Biochemist: An arginine on a helix of the target meets a glutamate from each chain of our starting antibody Fv. The target is an HTH HARE-type domain-containing protein from Methanobrevibacter sp.

Target sequence: MSSAIQKNNKRELIKAIVHTYLKLKGEATAKELSVFINENNLMYGSIQAGYISNILSRATVNSTDKRFKTENGVWSLNI

Starting Fv: VH: QVQLLESGAVLARPGTSVKISCKASGFTYTDRLIHWVKQRPGQGLEWIGGNYMDLGETMYDPKFQGRVTITADTSTSTVFMELSSLRSEDTAVYYCAREDATLINYWGQGTLVTVSS VL: DIQMTQSPSSLSASVGDRVTITCKASQDIFGYLSWYQQKPEKAPKSLIYYADILADGVPSRFSGSGSGTDYTLTISSLQPEDFATYYCLQEDDFPYTFGGGTKVEIK

Predicted structure:
């Protein structure tokens, strides 16, 4: 069993969606990601941009996920 | 340096409203949540909600939804919390707090709100 | 909402004792738990974030551990300045929720 405790973890699902979006589009703000998730009904309920920013910032800073980077609120993949 | 300065103590009557402020100085990046935390005398800490200034987004604990309004003025780097229909159980110290890159590391000095008839 | 159960609510210990405080979450919080120290009439002070990372300037006698739903703060050798109330906070999902607090009294 991986250290990720649950496949349907809300944080992990959002990060997976963001990872895919950034692979395809290159970069995005948290607002663009929120719009994408909500318009395509990818999560249960409405997902605020601030929640996405919190998830990505905490994972990035805590070094729990090294896939993402940001400059001035613009997210991209850490290559 | 980074600092949070809250407005002064308030004495209020039941049924009225209070609006307290939290001025953030020294921050060059505002895409961090500013939190509001309640502590009744002799009691524990309770999260009220928070605001992202740049996004204009606000989150609330459902227990406070409808009575608390958190707003921000980005031109003055100030976050406000307004609590309406005051009751005696609203007597508390209210802290604002801000995350740095890792944790909630900056706290205001606290604002005492006293509600008495 | 994620419920945090902190225990004990209070304890008394002597200088030099090992002190252990626990928090249990109602669901997995994936390590998004922090610990705070608060002295009377002061704002809280950060001790630990992401379950086990020591905040800057915090003495090494403080440590955190845990995963899933069960988390622990340990003070390896209690000092007189450690008399305070300690809180855990889950930061996994909104609303953020604090544990009920543990008051540590020096015998």
């Amino acid at each position: 069993m991986s250290s990720a405790i649950q496949k349907n973890n809300k944080r992990e699902l959002i990060k997976a969606i963001v990872h895919t979006y950034l692979k395809l589009k290159g970069e995005a703000t948290a607002k663009e990601l929120s719009v994408f998730i909500n318009e395509n009904n990818l999560m249960y309920g409405s997902i605020q941009a601030g929640y996405i920013s919190n998830i990505l910032s905490r994972a990035t800073v805590n070094s729990t996920d090294k896939r993402f980077k940001t400059e001035n609120g613009v997210w991209s993949l850490n290559i | 340096q980074v600092q949070l300065l809250e407005s002064g103590a308030v004495l209020a009557r039941p049924g009225t409203s209070v609006k307290i402020s939290c001025k953030a100085s020294g921050f060059t990046y505002t895409d961090r949540l500013i939190h509001w935390v309640k502590q009744r005398p002799g009691q524990g800490l309770e999260w009220i909600g928070g605001n992202y200034m740049d996004l204009g987004e606000t989150m609330y604990d459902p227990k406070f939804q409808g009575r608390v309004t958190i707003t921000a003025d980005t031109s003055t780097s100030t976050v406000f919390m307004e609590l309406s229909s005051l009751r005696s159980e609203d007597t508390a110290v209210y802290y604002c707090a801000r995350e740095d890159a890792t944790l909630i590391n900056y706290w205001g000095q606290g604002t005492l709100v006293t509600v008495s008839s | 909402d994620i419920q945090m159960t902190q225990s004990p609510s209070s304890l008394s210990a002597s200088v030099g004792d090992r002190v252990t405080i626990t928090c249990k979450a109602s669901q997995d919080i994936f390590g998004y738990l922090s610990w705070y120290q608060q002295k009377p009439e002061k704002a809280p002070k950060s001790l630990i974030y992401y379950a086990d990372i020591l905040a800057d300037g915090v003495p090494s006698r403080f440590s955190g551990s845990g995963s899933g739903t069960d988390y622990t703060l340990t003070i390896s050798s209690l000092q007189p300045e450690d008399f305070a109330t300690y809180y855990c906070l889950q930061e996994d999902d909104f609303p953020y929720t604090f544990g009920g607090g543990t008051k540590v009294e020096i015998k």

Structural biologist: That is Arg58, numbering sequentially along each chain. Residues marked heavy or light are the antibody's, and the rest are the target's. Every structure and effect on binding here is computed from a model of the interface, not measured. Each trial is compared with the best design so far, the reference.

Biochemist: What happens with heavy Glu57 to Asn plus light Tyr50 to Glu?

Structural biologist: The glutamate touches Gln48 and hydrogen-bonds to the backbone of Ala49 and Gly50, while the tyrosine lies against Asn62 and Thr64. The result is a predicted loss, with no reliable pose. Either mutation could be responsible.

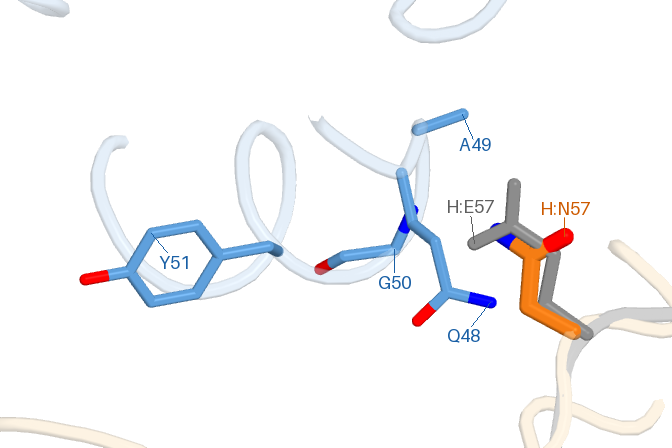
Heavy Glu57 to Asn, overlaid on the earlier pose near Gln48, Ala49 and Gly50, with the old side chain gray, the new orange and target residues blue. These views use one predicted model apiece and draw its polar contacts as dashes; the description keeps to bonds found in a majority of the models.

Biochemist: And heavy Tyr52 to Phe?

Structural biologist: The tyrosine rests on Gly50 and hydrogen-bonds to its backbone. The mutation brings a predicted gain and becomes the reference. Phenylalanine still covers Gly50, and heavy Met59 now reaches Gln48 and Tyr51. Glycine leaves its helix surface exposed, which may suit a plain ring.

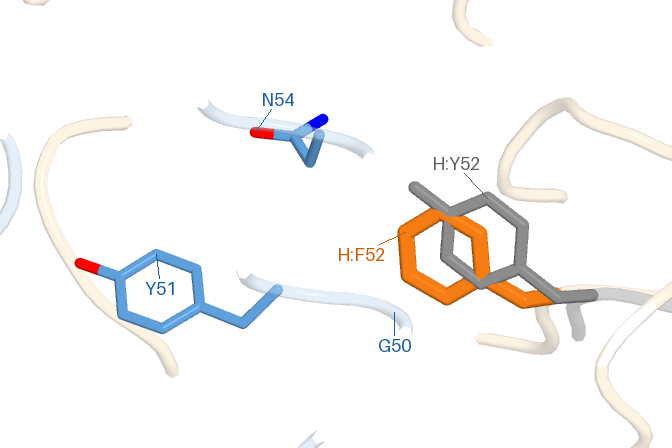
Heavy Tyr52 to Phe beside Gly50, Tyr51 and Asn54.

Biochemist: Heavy Tyr29 to Trp?

Structural biologist: This CDR-H1 tyrosine has no lasting contact with the target. Predicted binding is essentially unchanged, so the reference stays. Tryptophan makes no steady contact either.

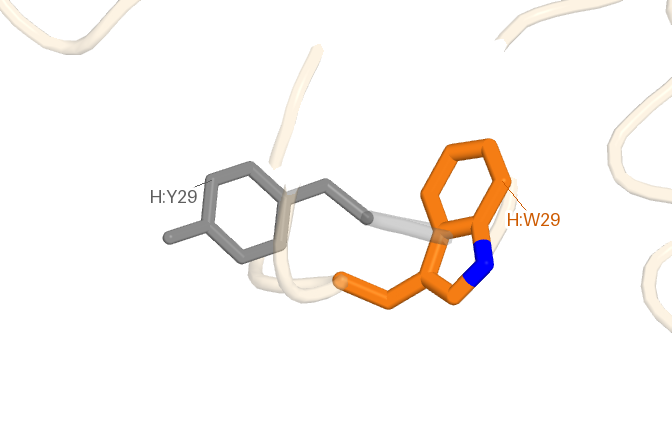
Heavy Tyr29 to Trp, with no target residue close enough to draw.

Biochemist: What about heavy Ile34 to Ser?

Structural biologist: The isoleucine also stays off the target. Here we get a predicted loss. Serine makes no contact, and heavy Thr58 loses a backbone hydrogen bond to Gln48, suggesting an indirect effect on the loops.

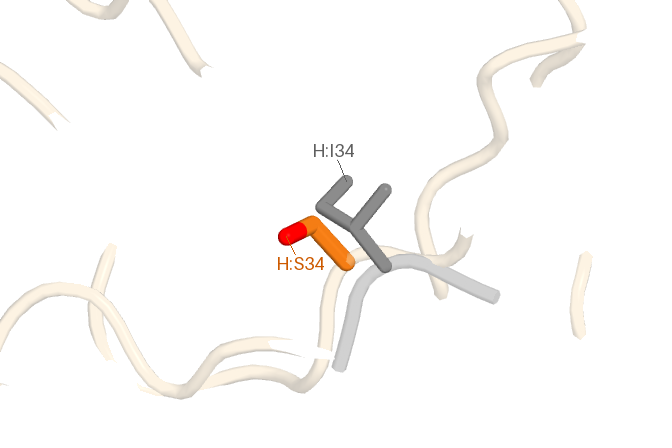
Heavy Ile34 to Ser, with no target residue in view.

Biochemist: Heavy Phe52 to Pro?

Structural biologist: That replaces the ring on Gly50. A large predicted loss follows, and the model cannot place the antibody with confidence. Proline removes the aromatic face and may distort CDR-H2.

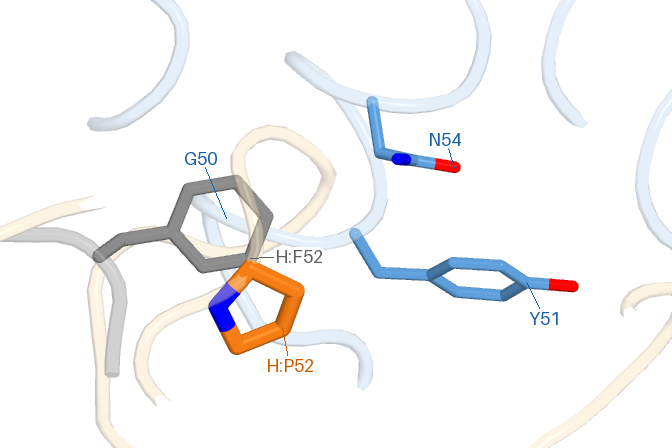
Heavy Phe52 to Pro, overlaid on the earlier pose near Gly50, Tyr51 and Asn54.

Biochemist: Suppose we combine heavy Leu55 to Asp, heavy Met59 to His, heavy Glu99 to Leu and light Tyr96 to Gln.

Structural biologist: The leucine touches Lys31 and Ala49, and the methionine Gln48, Gly50 and Tyr51. The glutamate hydrogen-bonds to Asn54 and pairs with Arg58, both of which the tyrosine grazes. The set gives a large predicted loss and no trustworthy pose. Giving up hydrophobic packing and a salt bridge together may be too much, but no single mutation can be blamed.

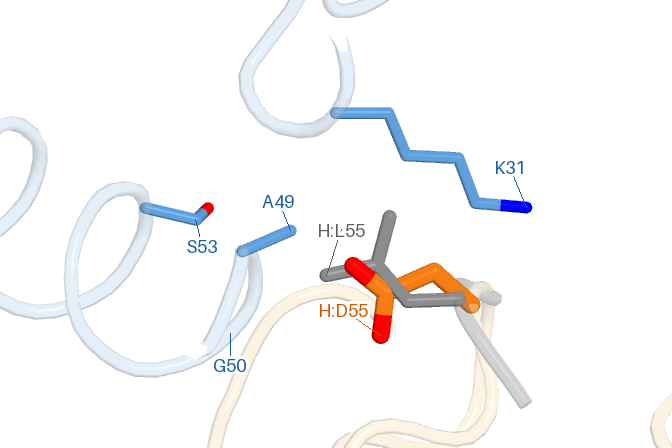
Heavy Leu55 to Asp, overlaid on the earlier pose near Lys31, Ala49 and Gly50.

Biochemist: How does heavy Phe52 to Leu fare?

Structural biologist: Again the ring on Gly50 is replaced, for a predicted loss. Leucine only brushes Ser53, and heavy Leu55 leaves Lys31. Hydrophobicity alone seems insufficient, so the flat shape probably matters.

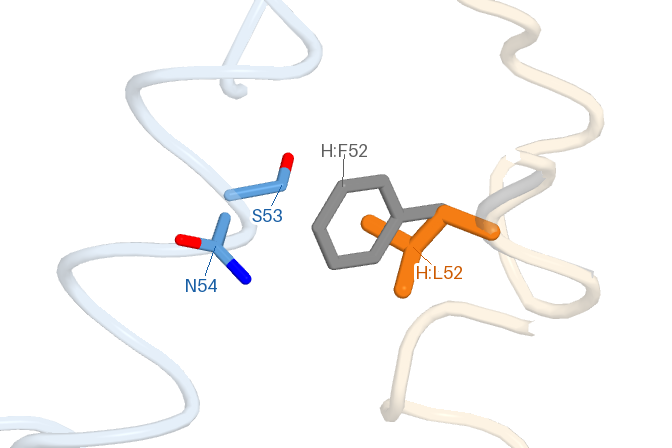
Heavy Phe52 to Leu near Ser53 and Asn54, with the old binder overlaid on the new pose.

Biochemist: Heavy Thr102 to Tyr with heavy Asn105 to Leu?

Structural biologist: In CDR-H3, the threonine sits against Val61 and the asparagine has no steady partner. Together the mutations give a predicted loss. The pose shifts, tyrosine hardly reaches Val61, and the new leucine finds nothing. Heavy Leu103 gains Arg58 and Val61, but CDR-H2 contacts slip, which may outweigh that.

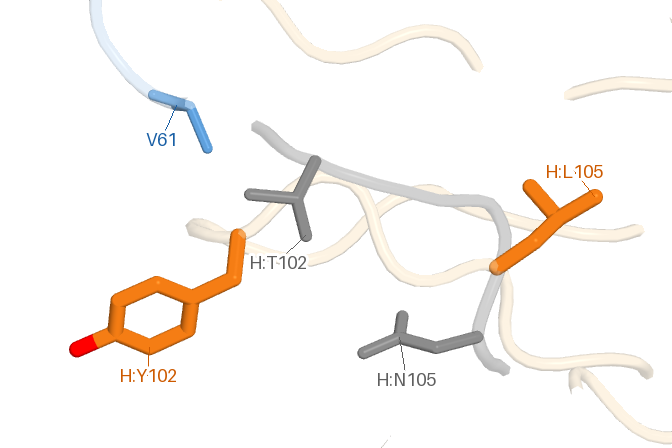
Heavy Thr102 to Tyr and heavy Asn105 to Leu, with Val61 drawn and the old binder overlaid on the new pose.

Biochemist: And light Glu91 to Asn?

Structural biologist: It forms a salt bridge with Arg58, and its backbone hydrogen-bonds to Arg11. This is a predicted gain, and the new reference. The asparagine's backbone bonds to Arg58, and the pose shifts, bringing heavy Asp31 against Ser53 and Trp75. Giving up the salt bridge may allow a better overall fit.

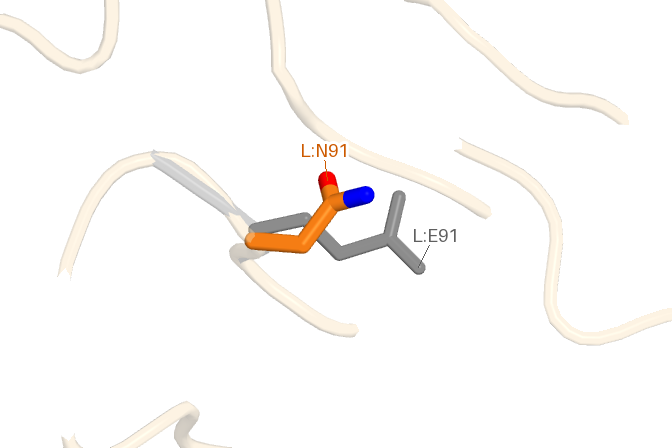
Light Glu91 to Asn, with the old binder overlaid on the new pose and no target residue in view.

Biochemist: What does heavy Tyr29 to Trp do in this background?

Structural biologist: The tyrosine still lacks a steady contact. This time there is a predicted loss. Tryptophan finds no partner, and light Tyr96 loses its hydrogen bond to Asn54, though the contacts don't reveal why.

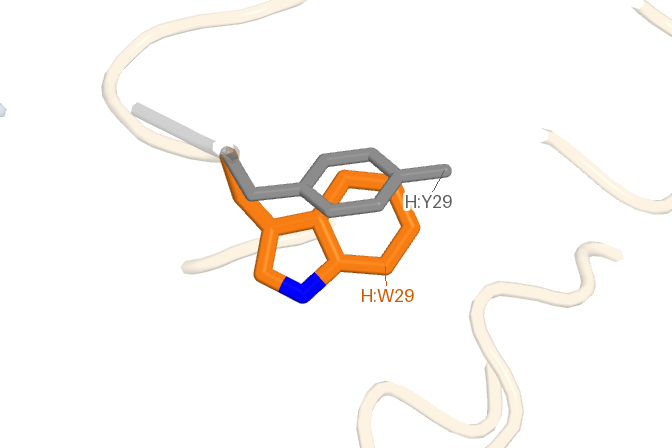
Heavy Tyr29 to Trp, with no target residue in view.

Biochemist: And heavy Tyr29 to Trp together with heavy Ile34 to Ser?

Structural biologist: Neither original residue holds the target. The pair also produces a predicted loss. The replacements make no steady contact, but heavy Asp31 loses its packing and backbone bond with Ser53, perhaps because CDR-H1 settles differently.

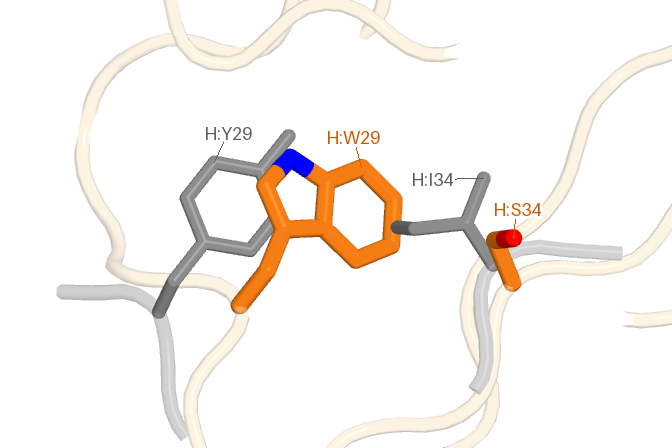
Heavy Tyr29 to Trp and heavy Ile34 to Ser, with no target residue in view.

Biochemist: Take heavy Ile34 to Ser, heavy Thr102 to Tyr, heavy Ile104 to Asn and light Asp93 to Glu.

Structural biologist: Both isoleucines are off the target, the threonine touches Arg58 and Val61, and the aspartate pairs with Lys7 and Arg11. The combination yields a predicted gain, and all four enter the reference. Tyrosine lies on Thr60, glutamate keeps the Lys7 salt bridge, and serine and asparagine make no contact. Heavy Leu103 gains Ser57. CDR-H3 may fit the helix better, but credit can't be assigned. The serine and tyrosine both appeared in earlier losses, so context seems to matter.

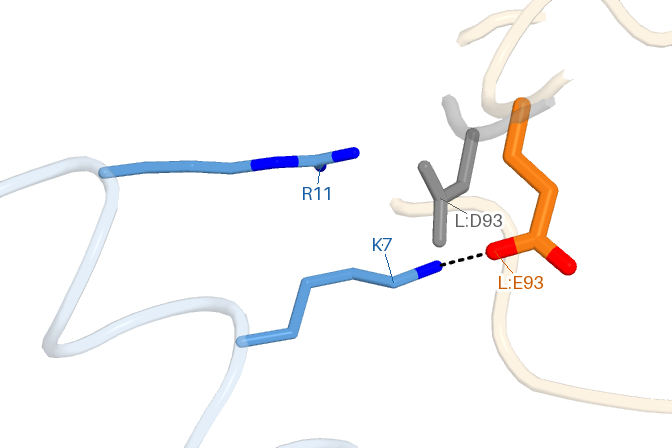
Light Asp93 to Glu beside Lys7 and Arg11.

Biochemist: What if heavy Phe52 goes back to Tyr?

Structural biologist: The ring now covers Gly50 and Asn54. Restoring the hydroxyl means a predicted loss. Tyrosine keeps only Gly50, and heavy Arg32 loses hydrogen bonds to Asn54 and the Ser53 backbone. The hydroxyl may disturb that polar network.

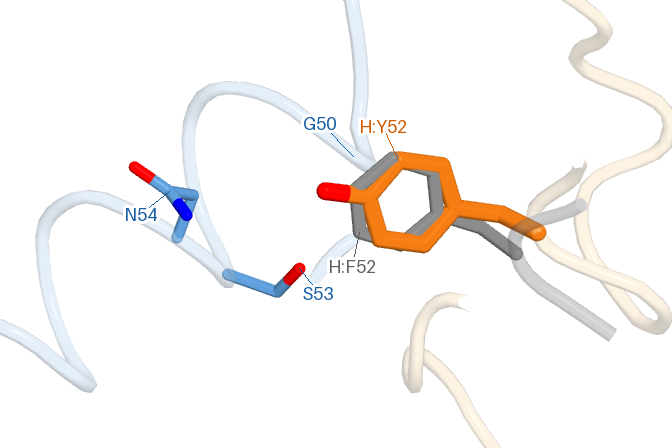
Heavy Phe52 to Tyr beside Gly50, Ser53 and Asn54.

Biochemist: Heavy Asp31 to Tyr?

Structural biologist: The aspartate hydrogen-bonds to Ser53 and Trp75 and touches Gly73. It comes out as a predicted loss. Tyrosine makes no stable contact, and heavy Leu103 leaves Ser57. This spot probably needs a compact hydrogen-bond acceptor.

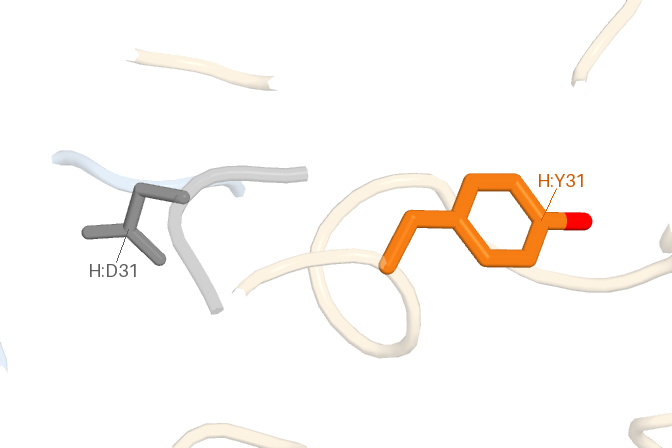
Heavy Asp31 to Tyr, with the old binder overlaid on the new pose and no target residue in view.

Biochemist: Light Tyr32 to Gln with light Asn91 to His?

Structural biologist: The tyrosine leans on Arg58, and the asparagine's backbone bonds to it. A predicted gain makes this pair the reference. Glutamine both packs against and hydrogen-bonds to Arg58, histidine only skims it, and heavy Tyr102 adds Val61. An amide may suit the arginine's polar tip, though the two mutations aren't separated.

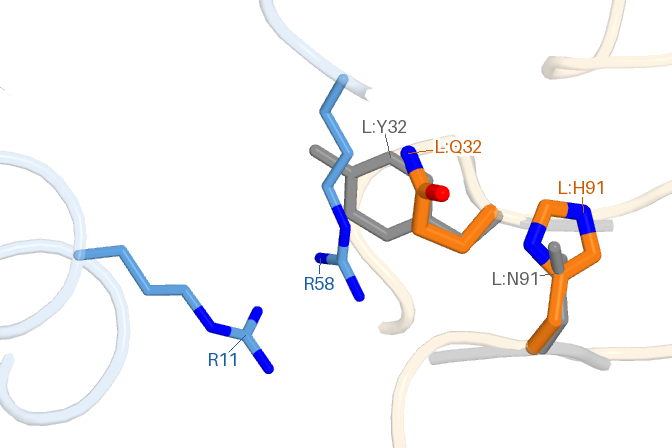
Light Tyr32 to Gln and light Asn91 to His near Arg11 and Arg58.

Biochemist: And light Asp92 to Tyr?

Structural biologist: The aspartate forms salt bridges with Lys7, Arg11 and Arg58. Replacing it causes a large predicted loss. Tyrosine lies against Arg11 and hydrogen-bonds to the Asn8 backbone, but a neutral ring presumably cannot offset that clustered positive charge.

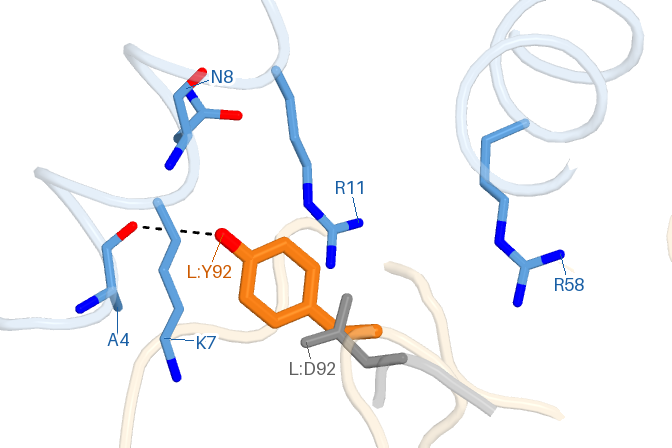
Light Asp92 to Tyr among Lys7, Asn8, Arg11 and Arg58.

Biochemist: Which design is best overall?

Structural biologist: The current reference, with heavy Ser34, Phe52, Tyr102 and Asn104 and light Gln32, His91 and Glu93. It shows a large predicted gain over the start, with a confidently modelled interface.

Final Fv: VH: QVQLLESGAVLARPGTSVKISCKASGFTYTDRLSHWVKQRPGQGLEWIGGNFMDLGETMYDPKFQGRVTITADTSTSTVFMELSSLRSEDTAVYYCAREDAYLNNYWGQGTLVTVSS VL: DIQMTQSPSSLSASVGDRVTITCKASQDIFGQLSWYQQKPEKAPKSLIYYADILADGVPSRFSGSGSGTDYTLTISSLQPEDFATYYCLQHDEFPYTFGGGTKVEIK

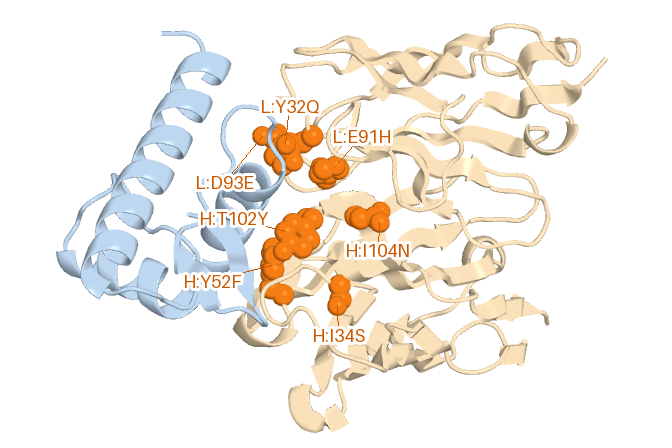
The whole final complex, with the target pale blue, the binder pale orange and side chains that differ from the start as orange spheres.

Biochemist: So what does this target want?

Structural biologist: The predictions favor an acid at light 92, amid Lys7, Arg11 and Arg58, supported by light Glu93 and Gln32. At light 91, a neutral residue does better than glutamate. Over Gly50 and Asn54, they favor phenylalanine at heavy 52, ahead of tyrosine, leucine or proline. Heavy Asp31 and Arg32 supply hydrogen bonds around Ser53, and heavy Glu57 meets the Ala49 and Gly50 backbone. Heavy Leu55 and Tyr102 and light Tyr50 add packing on Ala49, Thr60 and Val61. Avoid tyrosine in place of heavy Asp31 or light Asp92, and be wary of mutating heavy 29 or 34 alone, since residues that never touch the target can still cost predicted binding.